Reading a helical site: small binder changes against a DUF4258 domain

The target is a DUF4258 domain-containing protein from Paenibacillaceae, and the binder is a 94-residue helical minibinder. The site poses a mixed chemical problem: a greasy strip on the target's helices, ringed by charged side chains and running into a loop and strand edge where backbone polar groups are exposed. A binder has to bury the grease without leaving charges or backbone groups poorly matched.

Every structure here is a computed model, and every verdict on binding comes from how confidently a structure predictor places the interface, not from an experiment.

Target sequence: MRKDGVSINQLEREAILKFVDGNFTFTQECLSGMLKQGLSRANVMESLANGDIAEYVLDGNKNRILVKSRMKFHGRSVLVTLQLKSREIIVTQFEDSYAPPIDSGSKIDILKNLKKYA
Starting binder sequence: SLEELEEGIELILPGMLMLRRYIERFLAREKKEGEERREEMKELLKRVDALIERIFRVLDAGIKDEEKLRRILKDIRRQAREHLERSIEIEERQ

Structure prediction before any mutation:
């Protein structure tokens, strides 16, 4: 039984722990896509560190966190997908005119939605 | 393996910056209670900032000694985990 009174978003805590333990990796597919898009590892790290959670995808053991950059790179925002189970980083760029919802409060709402499925 | 060690150190940085943002959100909340918890979080923020500065220094140094870099990664990882655990401990006290 997990503790439900923790104010750190449980998913954010899991992501922090995985970063600390080195449980996220850049796959060769990710690195190739970044090269084609003109993105560096530093650009992805900035996006993860200073971005906003755009979406959480609840899919059993395939939970993902989508982080949208606050900075633009080559005129586009960066969307970084953290696949928690596989520990993979996937990077996609998109134009702001096509931006998904940005909701700083979504971290709290994501936690509430997770409890609906538990 | 040198590349893997550098990636490991690089990936701790986003983790610490996310923790830093969490602590800042905690401190920005308007609360009459929890003055002790706020002070403990302020102390933790200083330690998180110090670790972030250390990470930047290590990455900027361009260390090529694999054994030295492995020891540094191990130490940074230990400190980062302690800071995360400390933040949880402070939060759960209420």
């Amino acid at each position: 039984m997990r503790k439900d009174g923790v104010s750190i978003n449980q998913l954010e805590r899991e992501a922090i722990l995985k970063f600390v333990d080195g449980n996220f990796t850049f796959t060769q597919e990710c690195l190739s896509g970044m090269l084609k898009q003109g993105l560096s590892r530093a650009n992805v790290m900035e996006s993860l560190a200073n971005g906003d959670i755009a979406e959480y995808v609840l899919d059993g053991n395939k939970n993902r966190i989508l982080v949208k950059s606050r900075m633009k790179f080559h005129g586009r925002s960066v969307l970084v997908t953290l696949q928690l189970k596989s520990r993979e980083i996937i990077v996609t760029q998109f134009e702001d005119s096509y931006a998904p919802p940005i909701d700083s409060g979504s971290k709290i709402d994501i936690l509430k939605n997770l409890k609906k499925y538990a | 393996s040198l590349e893997e060690l550098e990636e490991g150190i690089e990936l701790i940085l986003p983790g610490m910056l996310m923790l830093r943002r969490y602590i800042e959100r905690f401190l920005a909340r308007e609360k009459k209670e929890g003055e002790e918890r706020r002070e403990e979080m302020k102390e933790l923020l200083k330690r998180v900032d110090a670790l972030i500065e250390r990470i930047f220094r290590v990455l900027d140094a361009g260390i090529k000694d694999e054994e030295k870099l492995r020891r540094i990664l191990k130490d940074i990882r230990r400190q980062a985990r302690e800071h995360l655990e400390r933040s949880i401990e402070i939060e759960e006290r209420q």

In the starting model, the binder's first helix lies over target residues Ile16, Phe19, Met45 and Leu48, while its third helix covers Val20 and reaches Arg13 and Asp21. Each variant below is built on the current lead, the best design so far. Its changes are kept only if it is predicted to bind better; otherwise the lead stands.

1. Q: Tell me whether aspartate in place of Gly15 leaves the binder binding the target better or worse than the current lead.
A: Worse, by a wide margin, in the prediction. Gly15 sits in the binder's first helix, just grazing the target's Ile16 and Phe19. With Asp15 the model no longer settles on a dependable placement, so no new contacts can be read. A likely reason is that this close approach suits a residue with no side chain.

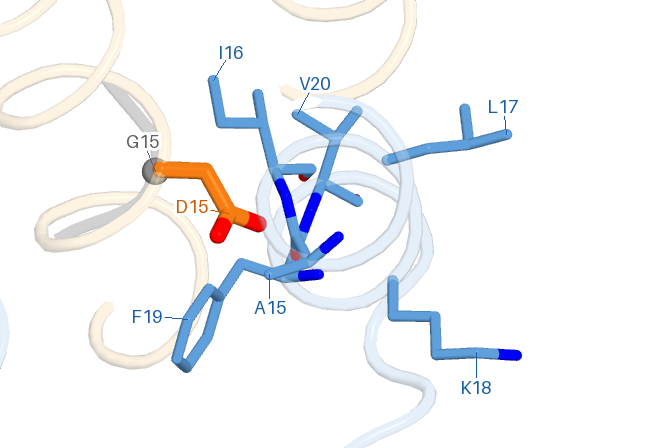
Aspartate in place of Gly15, laid onto the earlier design's pose, near target Ile16 and Phe19; old side chain gray, new one orange, target residues blue. These views use one predicted model apiece and draw its polar contacts as dashes; only those that persist from model to model count as bonds in the text.

2. Q: Does a triple change, isoleucine in place of Gly15, methionine in place of Arg77 and aspartate in place of Leu84, give better predicted affinity than the current lead has?
A: No, far poorer predicted affinity. Arg77, in the third helix, hydrogen-bonds to the backbone of target Val20 and lies against Asp21; Leu84 packs on Ile16 and Leu17. The variant has no trustworthy pose. Asp84 would put a charge against greasy residues, which probably hurts, but three changes came together and the blame can't be divided.

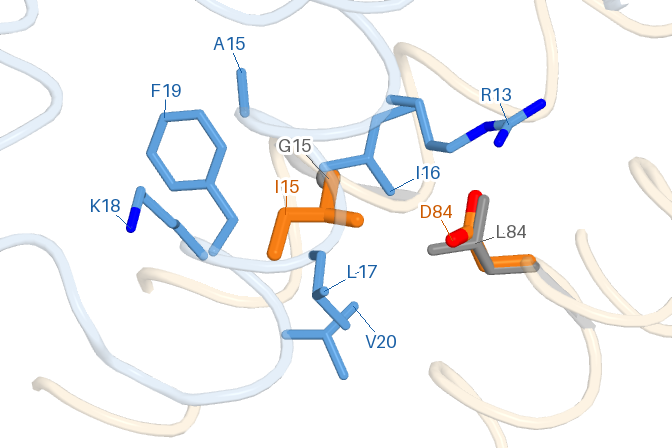
Isoleucine in place of Gly15 and aspartate in place of Leu84, laid onto the earlier design's pose, near target Ile16, Leu17 and Phe19.

3. Q: Would valine in place of Pro14 hurt how this binder sticks to the target?
A: No, it is predicted to help. Residue 14 is in the first helix, and both side chains pack on target Phe19, Met45 and Leu48, so the direct contacts barely explain the gain. Proline lacks the backbone NH that a helix normally uses for hydrogen bonding, so valine may simply suit the helix better. Val14 is carried forward into the new lead.

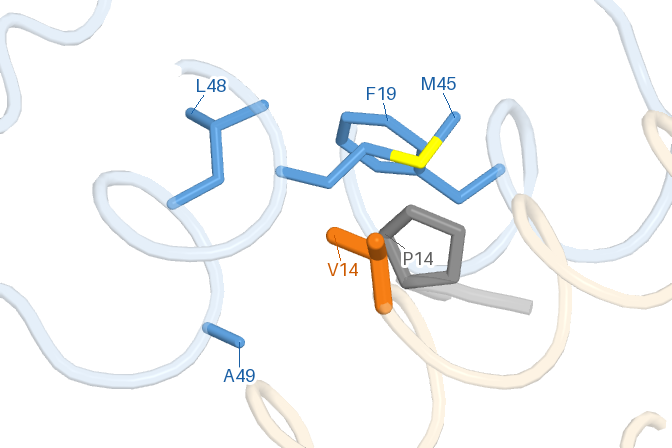
Valine in place of Pro14, near target Phe19, Met45 and Leu48.

4. Q: How does tryptophan in place of Val14 alter the way the binder recognises the target?
A: Predicted recognition is essentially unchanged. Trp14 keeps Val14's contacts with Phe19, Met45 and Leu48 and adds the target's Phe26. Elsewhere, binder residues Tyr22 and Leu84 lose their packing on Arg13. The extra aromatic contact may be offset by those losses. The lead keeps valine.

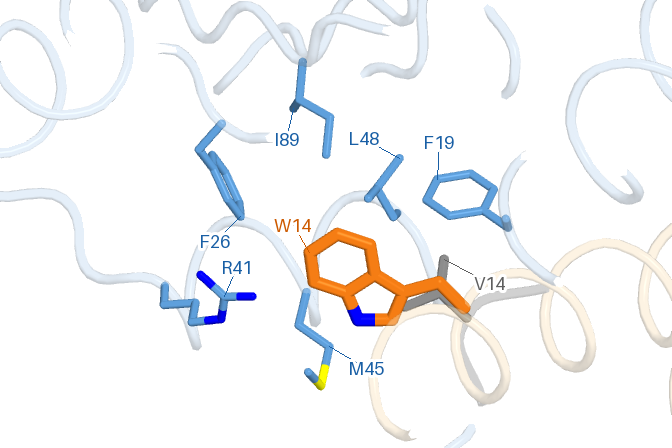
Tryptophan in place of Val14, near target Phe19, Phe26, Met45 and Leu48.

5. Q: Classify the effect of valine in place of Tyr22 on predicted binding to the target as increased, decreased or unchanged.
A: Decreased. In the lead, Tyr22 on the first helix hydrogen-bonds to target Asn9 and Arg13 and packs on both, as well as on Glu12. Val22 touches only Glu12, and the whole pose shifts. Valine's side chain can't hydrogen-bond, so the polar neighbours are probably left unsatisfied. Tyr22 stays.

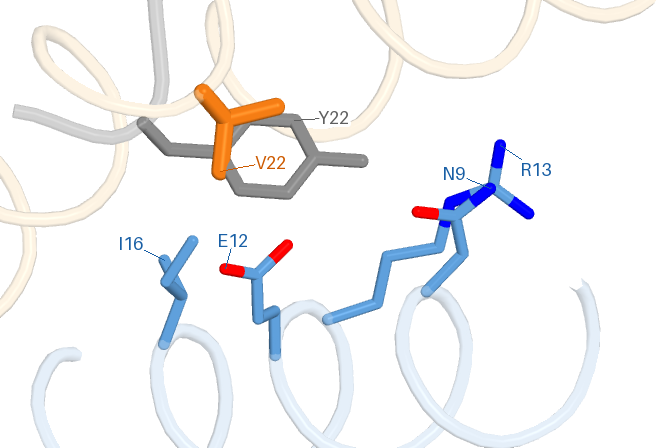
Valine in place of Tyr22, near target Asn9, Glu12 and Arg13.

6. Q: I'd welcome your opinion on whether valine in place of Leu13, glutamate in place of Arg77 and isoleucine in place of Leu84, made together, push the binder's predicted affinity up or down.
A: Down, and heavily. Before the change, Leu13 packs on target Ile110, Arg77 bonds to the backbone of Val20 beside Asp21, and Leu84 covers Arg13, Ile16 and Leu17. Afterwards no pose is reliable. Glu77 would set a negative charge near the negative Asp21, a plausible culprit, though this variant can't single it out.

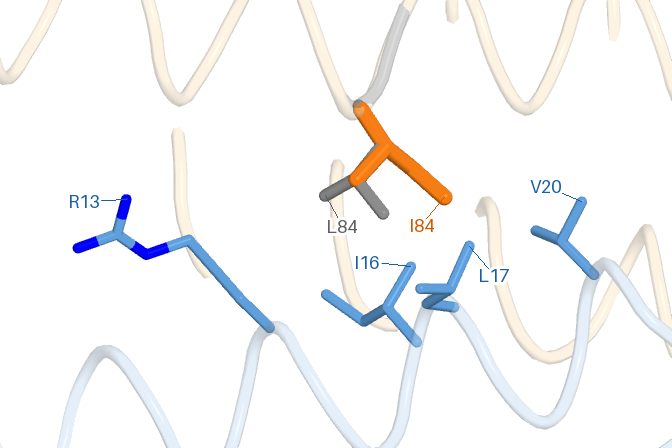
Isoleucine in place of Leu84, laid onto the earlier design's pose, near target Arg13, Ile16 and Leu17.

7. Q: Tell me whether alanine in place of Arg20 leaves the binder binding the target better or worse than the current lead.
A: Worse, according to the model. Arg20, on the first helix, rests its long side chain against target Ile108. Ala20 is too short to keep a lasting contact there. Losing that packing may account for the drop, but it is a single contact and the evidence is thin. Arginine stays.

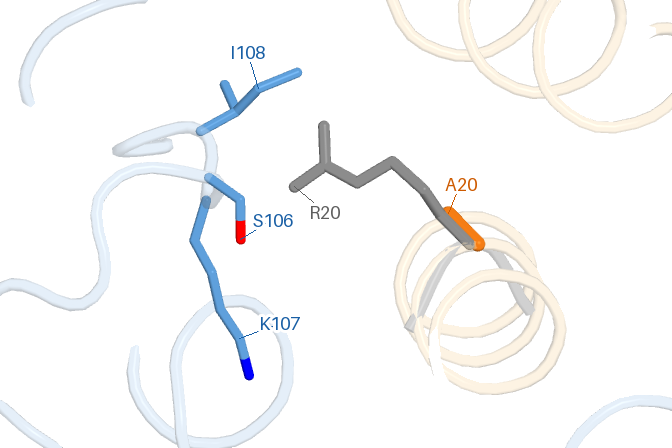
Alanine in place of Arg20, near target Lys107 and Ile108.

8. Q: Does combining aspartate in place of Arg81, leucine in place of Ile90 and glutamine in place of Glu91 give better predicted affinity than the current lead has?
A: No, much poorer predicted affinity. All three lie in the third helix. Arg81 forms a salt bridge with target Asp21, Glu91 pairs with Arg13 and hydrogen-bonds to Asn9, and Ile90 has no lasting contact. The variant yields no dependable pose. Asp81 would face Asp21 with like charge, which probably contributes, but the changes aren't separated.

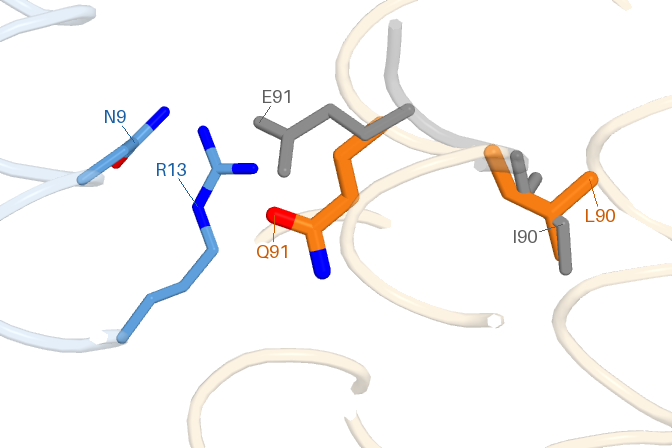
Glutamine in place of Glu91 and leucine in place of Ile90, laid onto the earlier design's pose, near target Asn9 and Arg13.

9. Q: Would valine in place of Ile88 hurt how this binder sticks to the target?
A: No, the prediction shows no real effect. Ile88, in the third helix, packs on target Arg13, and Val88 does the same. The two side chains are both greasy and close in size, which fits the flat result. The lead keeps isoleucine.

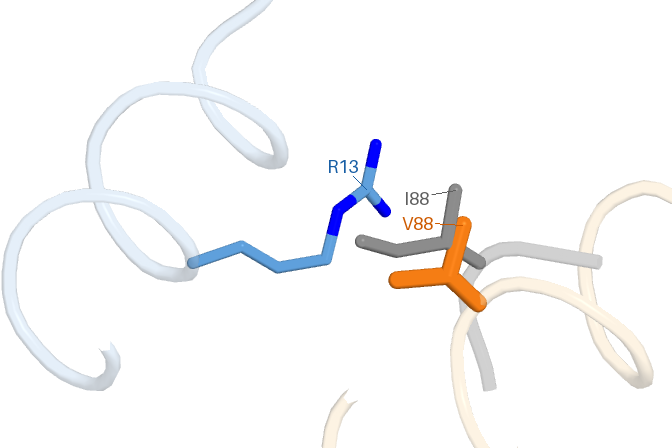
Valine in place of Ile88, near target Arg13.

10. Q: How does the trio of valine in place of Ile12, glutamate in place of Ile88 and leucine in place of Glu91 alter the way the binder recognises the target?
A: Predicted recognition stays about level. Val12 still packs on target Val20. Leu91 gives up the salt bridge with Arg13 and the hydrogen bond to Asn9, while Glu88 forms a new salt bridge with Arg13. One negative charge has in effect replaced another, which may be why the balance holds. None of the three is kept.

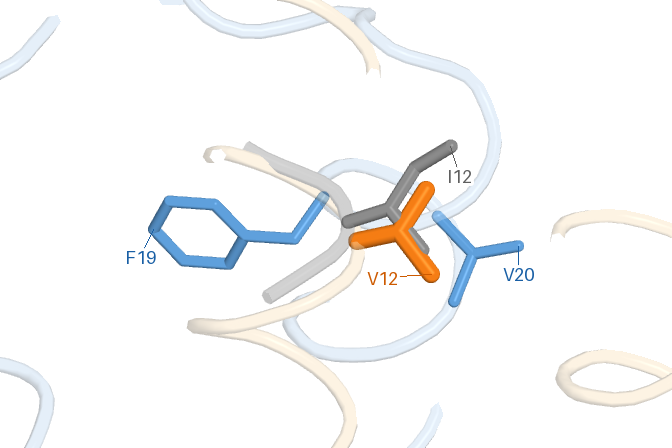
Valine in place of Ile12, near target Phe19 and Val20.

11. Q: Classify the effect of leucine in place of Arg77, methionine in place of Ala80 and isoleucine in place of Glu92, made together, on predicted binding: increased, decreased or unchanged?
A: Decreased, by a large amount. In the lead, Arg77 bonds to the backbone of target Val20 and packs on Asp21, small Ala80 sits against Val20, and Glu92 pairs with Arg13. The variant has no reliable pose. Two charged partners are swapped for greasy side chains, a likely cost, but which change matters most is unknown.

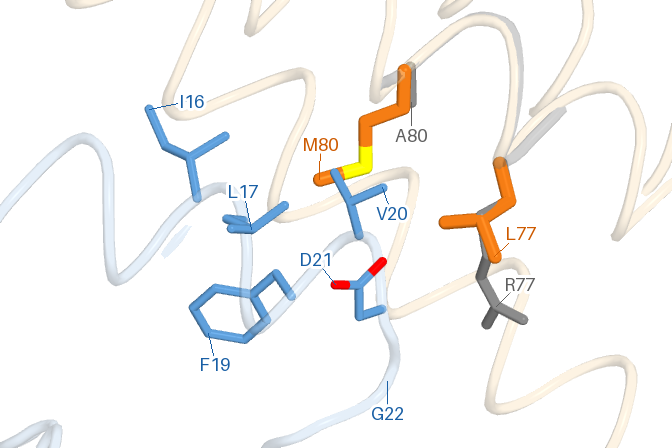
Leucine in place of Arg77 and methionine in place of Ala80, laid onto the earlier design's pose, near target Val20 and Asp21.

12. Q: I'd welcome your opinion on whether tyrosine in place of Arg20, histidine in place of Arg21 and lysine in place of Arg25 together push the binder's predicted affinity up or down.
A: Down, by a wide margin. Lys25 preserves the salt bridge with target Glu12, but Tyr20 loses Ile108. Arg21 had hydrogen-bonded to the backbone of Asn50 and Gly51 and paired with Asp52; His21 only grazes Ala49. The loss at 21 looks the most costly, though the combination can't prove it.

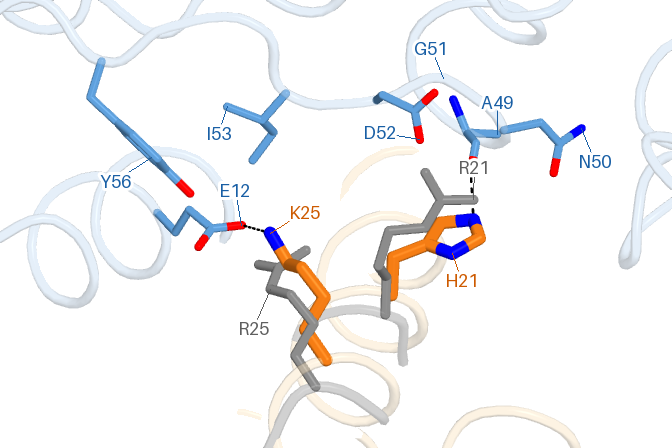
Histidine in place of Arg21 and lysine in place of Arg25, near target Glu12, Asn50, Gly51 and Asp52.

13. Q: Tell me whether isoleucine in place of Leu84, on its own, leaves the binder binding the target better or worse than the current lead.
A: Neither; predicted binding looks about equal. Ile84 keeps the packing on target Ile16 and Leu17, and trades Arg13 for Val20. Both side chains are greasy and the same size, so the patch is probably served equally well. This change alone is therefore unlikely to explain the collapse in variant 6.

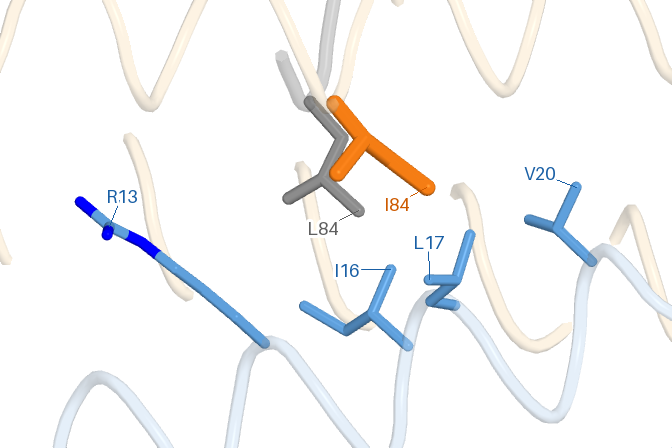
Isoleucine in place of Leu84, near target Ile16, Leu17 and Val20.

14. Q: Does isoleucine in place of Gly15, by itself, give better predicted affinity than the current lead has?
A: No, far poorer predicted affinity. The binder lands in a different pose, with Ile15 against target Tyr117 rather than beside Ile16 and Phe19. Aspartate failed here too, and the two share little except having a side chain, so bulk is the likelier problem. Glycine stays.

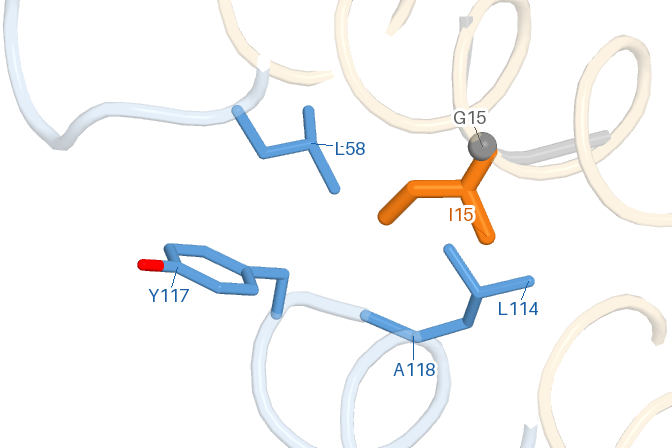
Isoleucine in place of Gly15, with the old binder laid onto the new pose, near target Leu114 and Tyr117.

15. Q: Would threonine in place of Arg21 hurt how this binder sticks to the target?
A: Yes, it is predicted to hurt badly. Thr21 keeps no lasting contact, so the hydrogen bonds to the backbone of target Asn50 and Gly51 and the salt bridge with Asp52 all go. Threonine is shorter and uncharged, and probably can't replace them. Here the change stands alone, so the loss does trace to position 21.

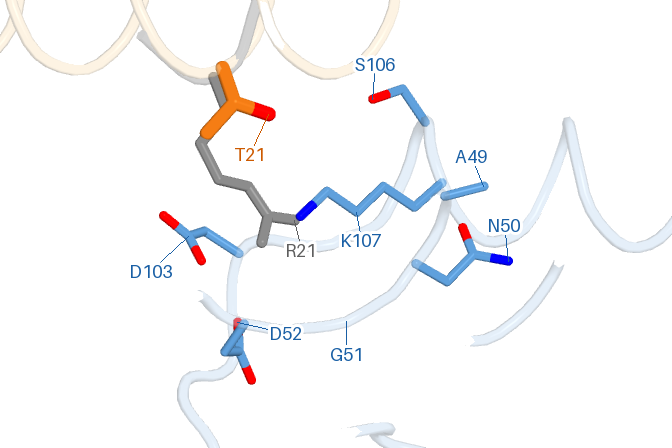
Threonine in place of Arg21, near target Asn50, Gly51 and Asp52.

16. Q: How does the trio of glutamine in place of Leu11, histidine in place of Leu17 and phenylalanine in place of Met18 alter the way the binder recognises the target?
A: Predicted recognition improves. Gln11 still packs on target Phe19 and Gly22, and adds hydrogen bonds to the backbone of Asn23 and Phe24. His17 keeps Ala49 but swaps Ile108 and Ile110 for Leu114. Phe18 holds Ile16 and Phe19 and extends to Leu48, Ile53 and Leu82. Greater polar and aromatic contact probably helps, though the credit can't be split. All three changes join Val14 in the new lead.

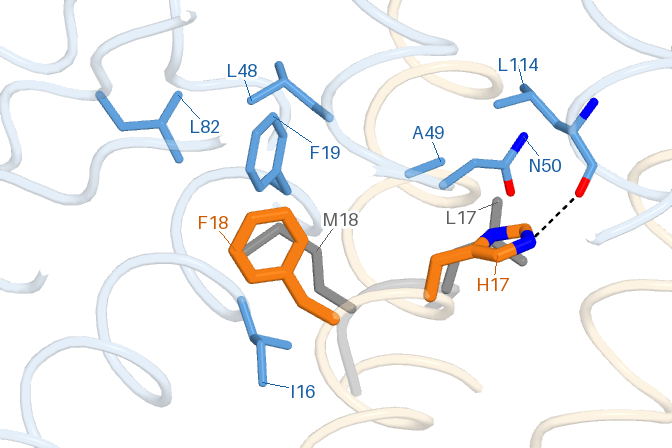
Phenylalanine in place of Met18 and histidine in place of Leu17, near target Phe19, Leu48, Leu82 and Leu114.

17. Q: Classify the effect of tyrosine in place of Glu7 on predicted binding to the target as increased, decreased or unchanged.
A: Unchanged, near enough. Glu7, early in the first helix, forms a salt bridge with target Arg41. Tyr7 instead packs on Arg41, Phe26 and Met45 and hydrogen-bonds to the backbone of Phe24. Those new contacts may make up for the lost charge pair. Glutamate stays in the lead.

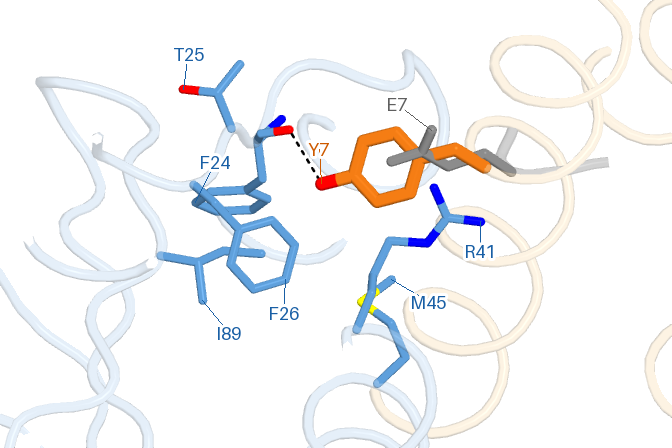
Tyrosine in place of Glu7, near target Phe24, Phe26, Arg41 and Met45.

18. Q: I'd welcome your opinion on whether valine in place of Leu19, arginine in place of Leu59 and methionine in place of Leu84, made together, push the binder's predicted affinity up or down.
A: Down. Val19 still packs on target Ile16, and Met84 still covers Ile16 and Leu17. Leu59, in the second helix, had only brushed Ile108 and Leu111, and Arg59 holds no lasting contact. A charge beside greasy residues may be the weak point, but the contacts don't settle it.

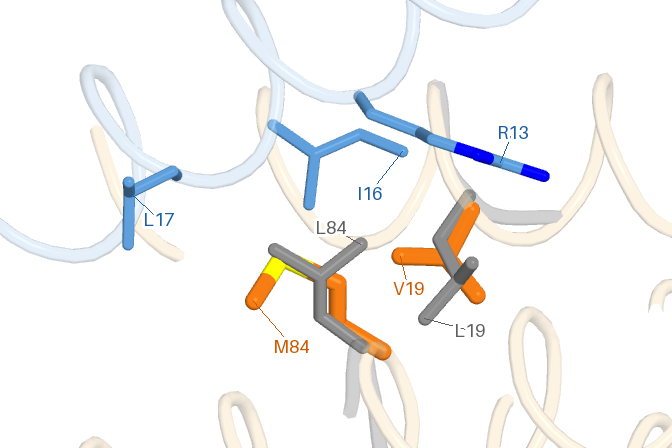
Methionine in place of Leu84 and valine in place of Leu19, near target Arg13, Ile16 and Leu17.

19. Q: Tell me whether valine in place of Ile12, alanine in place of Leu13 and aspartate in place of Glu92 together leave the binder binding the target better or worse than the current lead.
A: Neither; the model rates them about equal. Val12 still packs on target Val20, and Asp92 keeps the salt bridge with Arg13, as its matching charge would suggest. Ala13 loses Leu114, apparently without much penalty in this combination. The lead is unchanged.

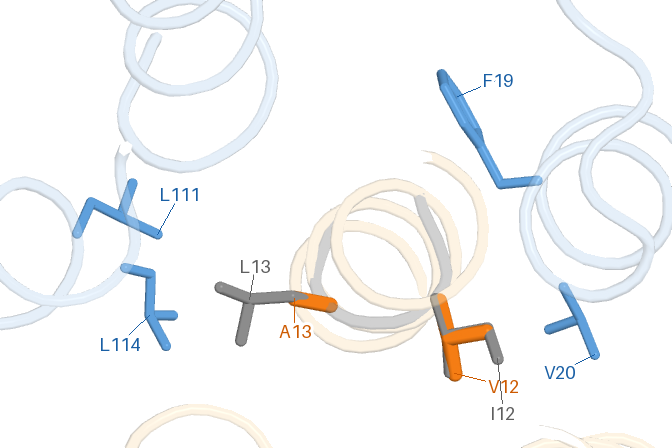
Valine in place of Ile12 and alanine in place of Leu13, near target Val20 and Leu114.

The best design overall is therefore the lead set by variant 16. It differs from the start by Val14, Gln11, His17 and Phe18, and is predicted to bind far better than the starting binder.

Final binder sequence: SLEELEEGIEQILVGMHFLRRYIERFLAREKKEGEERREEMKELLKRVDALIERIFRVLDAGIKDEEKLRRILKDIRRQAREHLERSIEIEERQ

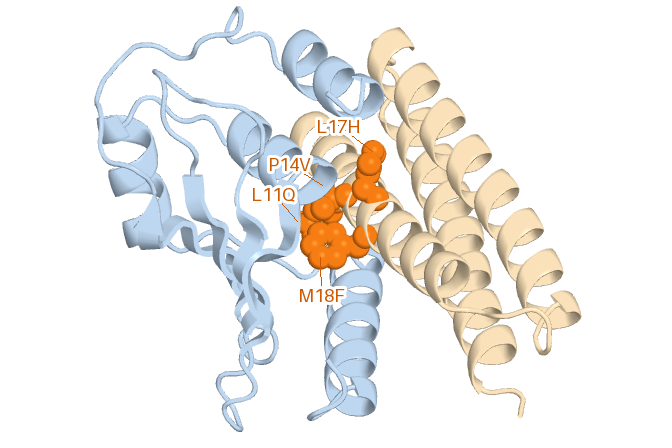
The whole final complex, target pale blue and binder pale orange, with the side chains that differ from the start shown as orange spheres.

What does this target want from a binder? The predictions favor a first helix that sits close and greasy over Ile16, Phe19, Met45 and Leu48. Position 15 should stay glycine, since both side chains tried there fail badly. Position 14 takes valine or tryptophan about equally, and valine beats proline. Phenylalanine at 18, glutamine at 11 and histidine at 17 are favored as a set, with their separate shares unknown.

Around that core, polar matching matters. Position 21 needs arginine to reach the backbone around Gly51, the clearest single polar requirement here. Tyrosine at 22 is favored over valine for its polar contacts with the target's first helix. Arginine at 20 is preferred to alanine, for reasons the contacts leave open.

On the third helix, the predictions favor positive side chains at 77 and 81, near Asp21, and negative ones facing Arg13, though these positions were tested only in combinations. Position 84 wants a greasy side chain: leucine and isoleucine are interchangeable, while aspartate appeared only in a failed trio. Positions 12 and 88 are more forgiving. The main things to avoid are bulk at 15, loss of the arginine at 21 and, more tentatively, negative charge near Asp21.